# A minibinder against a bacterial Stage 0 sporulation protein A homolog

The binder covers a largely hydrophobic helical surface of a bacterial Stage 0 sporulation protein A homolog, along with its charged rim and the neighboring C-terminal tail.

Target sequence: MKKILIVEDQMLARKYLCSCIEKSTECEMASALTRADAALQRCGEGHIDLVVMDICTENDSDGLDAAEAIKKYYPRIKIVMVTSMLEGRFLDRARKIGADSFWYKDSPSGDLISVIEGTLAGKNFWPDKVPAVQLGKALSCDLSDQEMETLRLLCEGKTNAEIAAKLHVAESSVRTYINRMLEKTGYTNRNRLMVAAVSKRLVVPSSQLDV

Starting binder, 94 residues: SNEKLSEAIFLFRNLLVVFADGDYDDDTIDEYVDILFGPFPKKARKRLKKLLKKLARVFAKEGFTNKDVREQTFKKNKEAKKITKKVLKVLRSQ

The binder's first two helices lie across target Met194, Val195 and Val198, flanked by salt bridges to target arginines. Every structure here is predicted, and every binding outcome is inferred from those structures without measurement. Each candidate is built on, and compared with, the best design so far.

## The helical surface and the tail

The first candidate combines Val17Tyr and Leu36Thr, and predicted affinity falls sharply. Binder Val17 originally rests on target Gly157 and Met194, and binder Leu36 on target Val195 and Ser199. The variant has no reliable placement, so crowding by tyrosine and lost hydrophobic cover are only possible causes.

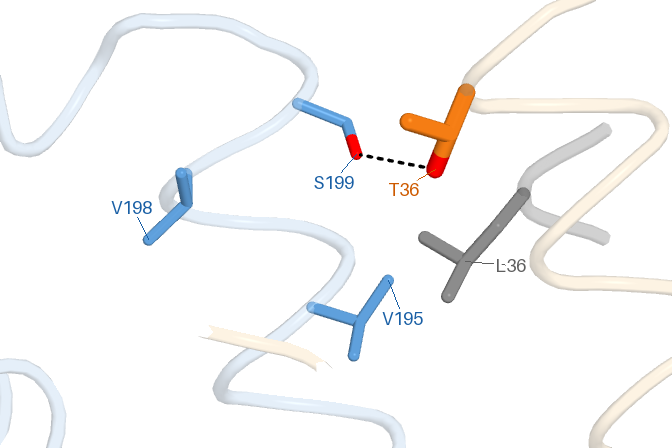
Leu36Thr, with the old side chain in gray, the new one in orange, and target Val195, Val198 and Ser199 in blue. Throughout, dashed lines are the polar contacts of just the one model drawn; only those that persist from model to model count as bonds in the text.

Ile9Ser with Phe10Arg leaves predicted affinity about level. Serine gives up isoleucine's packing on target Leu209 and Val211. Arginine trades the ring's hydrophobic contacts for packing on target Gln208 and a hydrogen bond to the target's Thr57 backbone. Gains may offset losses, and neither replacement is kept.

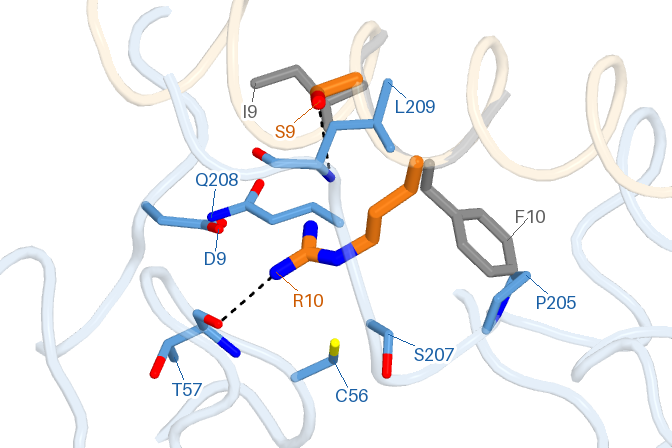
Phe10Arg and Ile9Ser near target Thr57, Gln208 and Leu209, with the old binder overlaid on the new pose.

Pairing Phe10Arg with Gln72Lys is computed to be neutral. Arginine only grazes target Pro205 and Leu209, while lysine keeps glutamine's tail contacts and adds a salt bridge to target Asp210. The starting design stays.

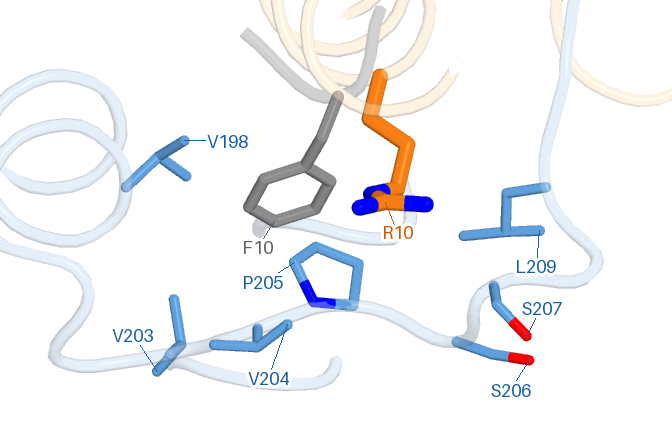
Phe10Arg beside target Val198, Val204, Pro205 and Leu209.

Phe12Trp and Lys75Val together are expected to reduce affinity greatly. Both original residues touch target Val211, and the lysine also hydrogen-bonds to its backbone. The hold on the tail may suffer, but without a dependable pose the cause stays open.

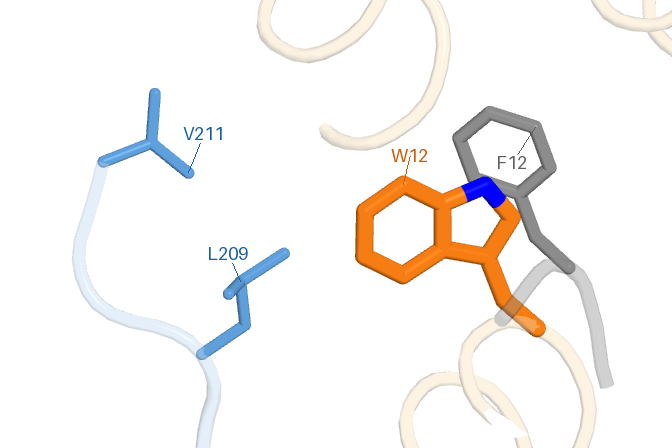
Phe12Trp with target Leu209 and Val211.

With Leu11Arg, predicted affinity rises. In helix 1, leucine lies against target Val198, whereas arginine packs against target Ser199 and hydrogen-bonds to the backbones of both. A long hydrogen-bond donor seems to suit this edge of the hydrophobic patch, even though binder Asp21 loses its salt bridge to target Arg190. Leu11Arg is carried forward.

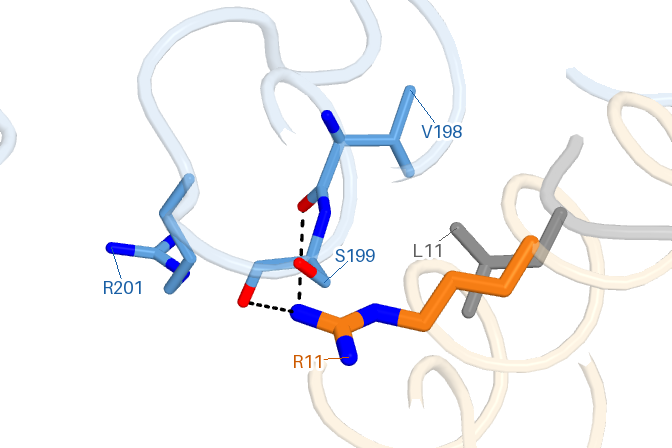
Leu11Arg beside target Val198, Ser199 and Arg201.

## The periphery

Leu16Lys plus Glu31Ser is computed to be strongly unfavorable. Binder Leu16 scarcely reaches target Val211, while binder Glu31, in helix 2, pairs with target Arg192. Losing that pair or disturbing helix 1 could be responsible, but the modelled complex is too uncertain to tell.

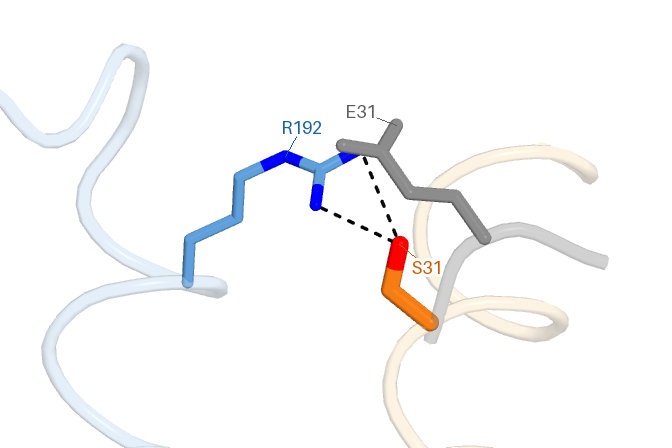
Glu31Ser and target Arg192.

Asn2Ile makes little difference to predicted affinity and is set aside. Asparagine, at the start of helix 1, touches target Leu12, while isoleucine finds no lasting partner. That contact appears dispensable.

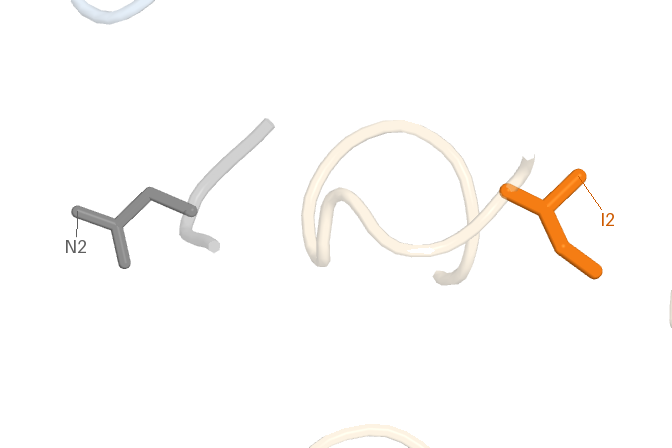
Asn2Ile, with the old binder overlaid on the new pose and no target residue near enough to draw.

For Asn2Met with Gln72Ser, expected affinity holds steady. Methionine preserves the contact with target Leu12, and the short serine loses glutamine's hydrogen bond to the target's Asp210 backbone. New packing of binder Phe74 on target Val211 may compensate. Neither replacement is retained.

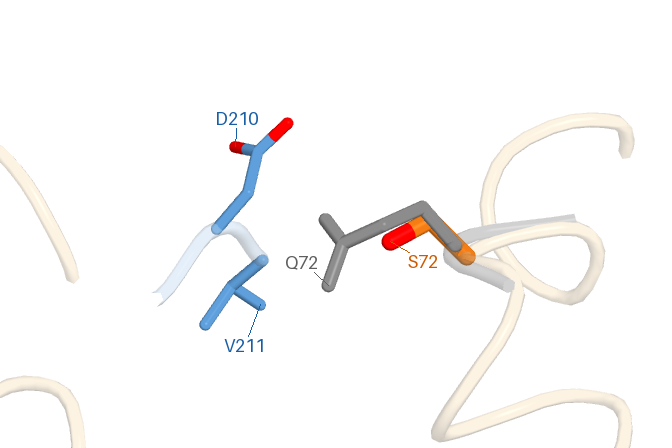
Gln72Ser next to target Asp210 and Val211.

## The middle of helix 1

Phe10Gln and Asn14Val jointly leave predicted affinity much as it is. The pose shifts, and glutamine replaces the ring's broad hydrophobic packing with contacts to target Pro205 and Ser207, including a backbone hydrogen bond. Valine settles on target Val198, which asparagine only brushes. The best design so far is unchanged.

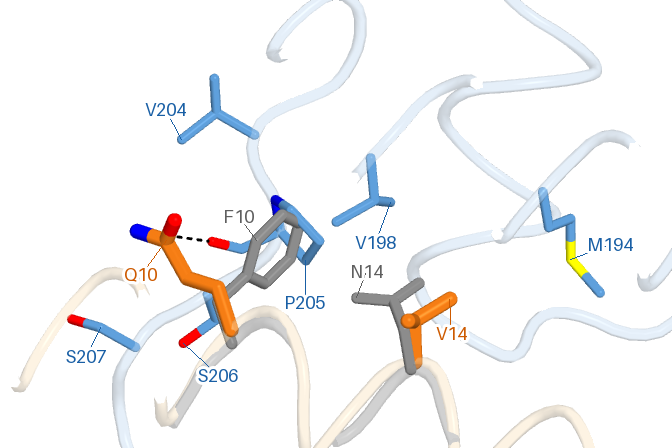
Phe10Gln and Asn14Val near target Val198, Pro205 and Ser207, with the old binder overlaid on the new pose.

Predicted affinity falls steeply with Asn14Trp. Where asparagine makes only glancing contact, tryptophan presses on target Cys155, Met194, Val195 and Val198. However, binder Val17 loses target Met194, and binder Arg11 comes near the like-charged target Arg201. The bulky ring may cost its neighbors their fit.

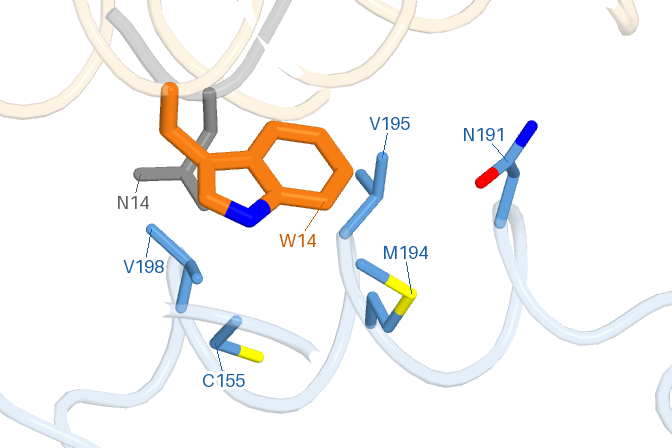
Asn14Trp among target Cys155, Met194, Val195 and Val198.

Phe10Arg alone is expected to enhance affinity. In a shifted pose, arginine keeps the ring's contacts with target Val204 and Pro205, hydrogen-bonds to the latter's backbone and forms a salt bridge with target Asp60. The binder's N-terminus also engages target Asp9 and Glu58. These polar contacts plausibly explain the gain. The earlier Phe10Arg candidates, which carry a second replacement and lack binder Arg11, do not form this bridge. Phe10Arg joins Leu11Arg.

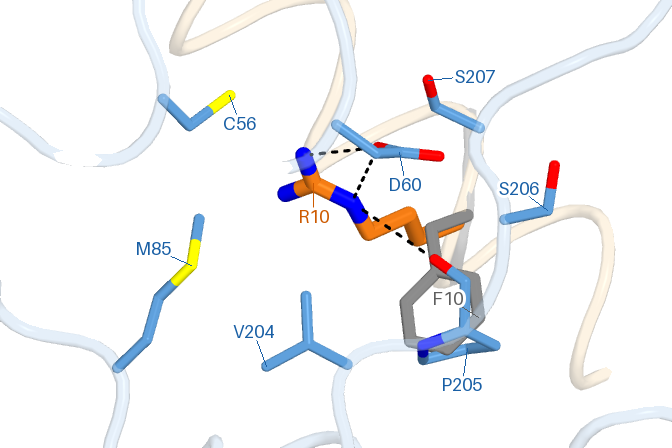
Phe10Arg with target Asp60, Val204 and Pro205, the old binder overlaid on the new pose.

## The target's loops and the patch between them

Arg70Trp, in helix 4, is computed to be highly unfavorable. Arginine bridges to target Glu162 and hydrogen-bonds to the target's Gly157 backbone. Tryptophan cannot supply that charge, which may be why no convincing pose emerges.

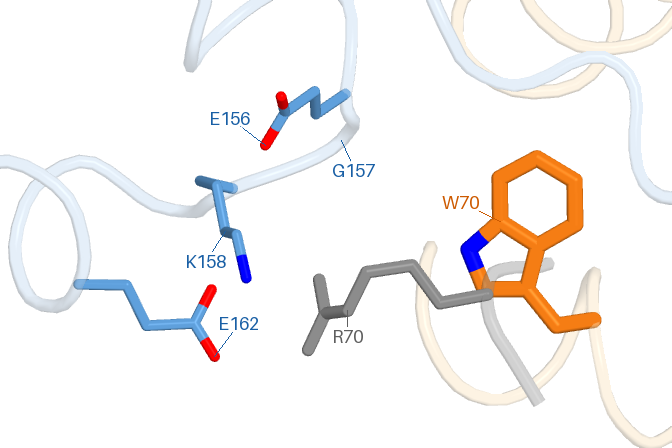
Arg70Trp near target Gly157, Lys158 and Glu162, with the variant overlaid on the earlier design's pose.

Gln72Lys by itself is expected to reduce affinity. This loop glutamine hydrogen-bonds to the backbone of target Asp210, and lysine forms a salt bridge with that residue instead. The pose shifts and the binder's N-terminus loses contacts with target Asp9 and Glu58, perhaps outweighing the new pair.

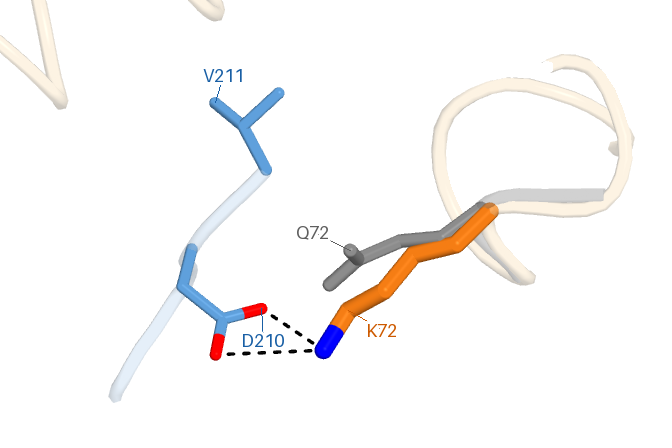
Gln72Lys by target Asp210 and Val211, with the old binder overlaid on the new pose.

Glu3Met with Lys75Leu brings no clear change in predicted affinity and is not kept. Methionine removes a negative charge near target Glu8, Asp9 and Asp54, but sacrifices the glutamate residue's packing and backbone hydrogen bonds. Leucine exchanges a hydrogen bond to the target's Asp210 backbone for packing on target Val211.

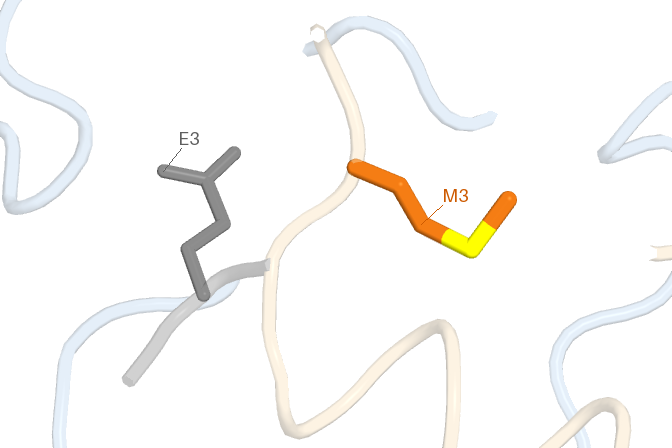
Glu3Met, with the old binder overlaid on the new pose and no target residue within drawing range.

On its own, Asn14Val is computed to be roughly neutral. Valine keeps target Val198 and adds target Met194, but N-terminal hydrogen bonds to target Asp9 and Thr57 disappear, possibly cancelling the benefit. The binder keeps its asparagine.

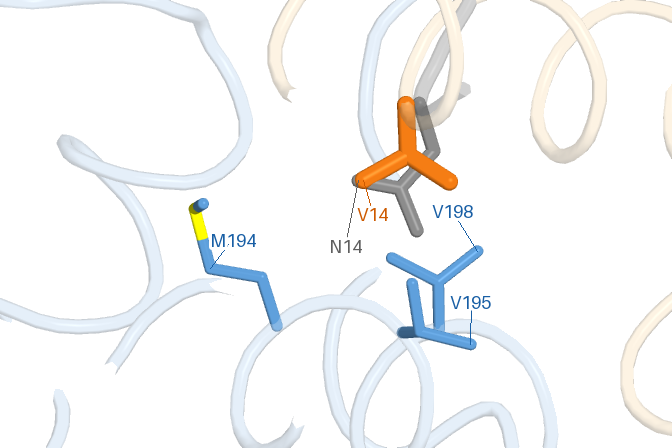
Asn14Val against target Met194, Val195 and Val198.

Expected affinity hardly moves with Asp21Asn, which is not adopted. A salt bridge to target Arg190 gives way to a hydrogen bond with target Asn191, while binder Asp23 loses its hold on that same residue.

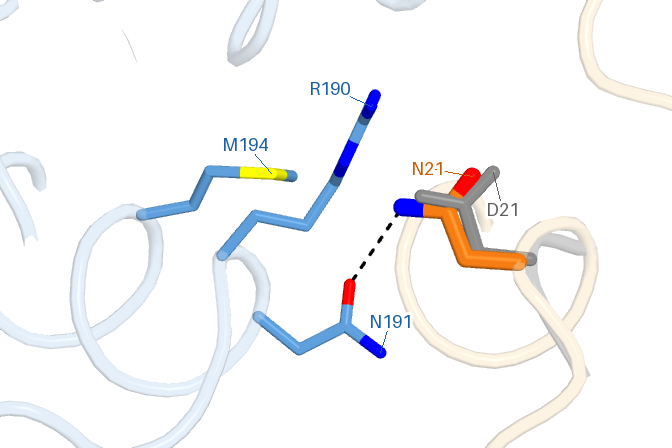
Asp21Asn near target Arg190, Asn191 and Met194.

When Asn14Val accompanies Lys75Leu, predicted affinity rises. Valine again extends the packing from target Val198 to Met194. Leucine gives up lysine's backbone hydrogen bond to lie on target Val211, where binder Lys81 joins it. Added hydrophobic contact at both sites may be the reason, though neither replacement can take the credit alone. Both are carried forward.

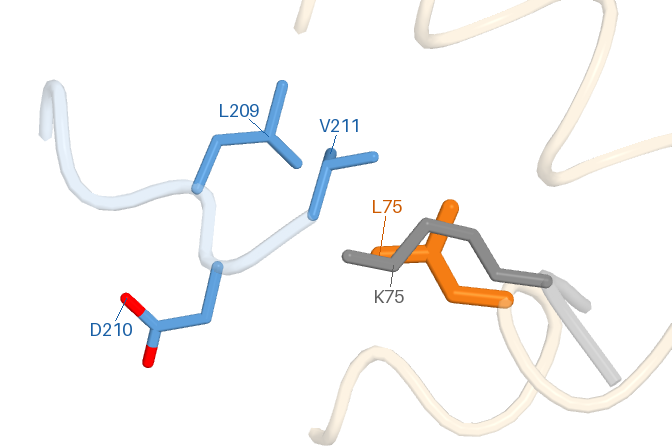
Lys75Leu alongside target Leu209, Asp210 and Val211.

On this background, Asp21Asn is computed to have little effect. It again swaps the bridge to target Arg190 for a hydrogen bond to target Asn191, apparently an even trade. The aspartate stays.

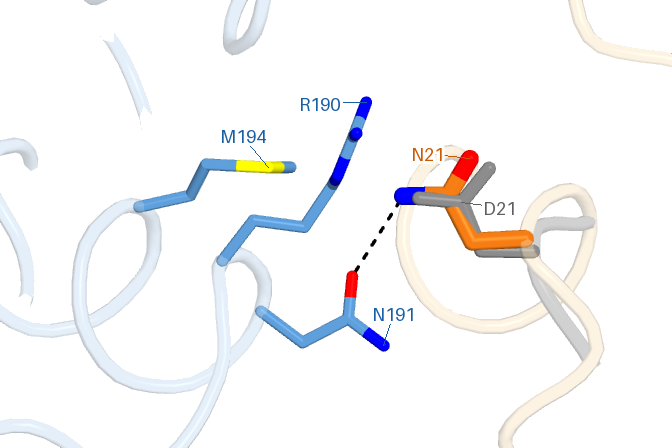
Asp21Asn with target Arg190, Asn191 and Met194.

## The whole interface

The best design overall carries Phe10Arg, Leu11Arg, Asn14Val and Lys75Leu, and its predicted affinity is far above the start's, with a confidently modelled interface.

Final binder: SNEKLSEAIRRFRVLLVVFADGDYDDDTIDEYVDILFGPFPKKARKRLKKLLKKLARVFAKEGFTNKDVREQTFLKNKEAKKITKKVLKVLRSQ

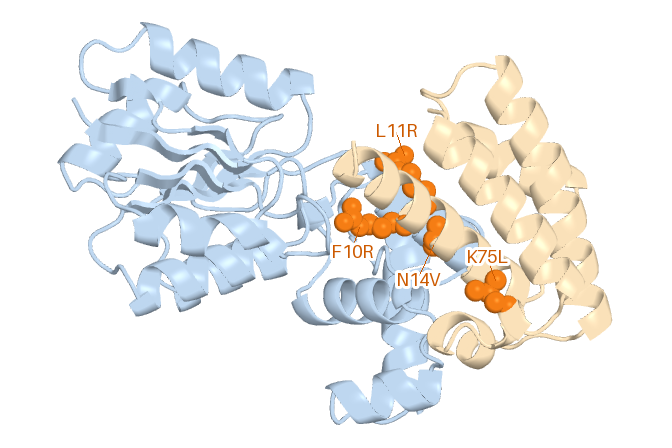
The final complex, with the target pale blue, the binder pale orange and the side chains that differ from the start as orange spheres.

The predictions favor arginines at binder positions 10 and 11, reaching target Asp60 and the target backbone at Pro205 and Ser199. They also favor a compact valine at 14, over target Met194 and Val198, in combination with leucine at 75 against target Val211. Binder Arg70 is best kept opposite target Glu162, and glutamine is preferred to lysine at 72. Binder positions 2 and 21 tolerate the replacements tried.

The predictions argue against tryptophan at 14 or 70. They also suggest preserving the binder's hydrophobic Phe12, Val17 and Leu36 and its acidic Glu31, although that evidence comes only from paired replacements.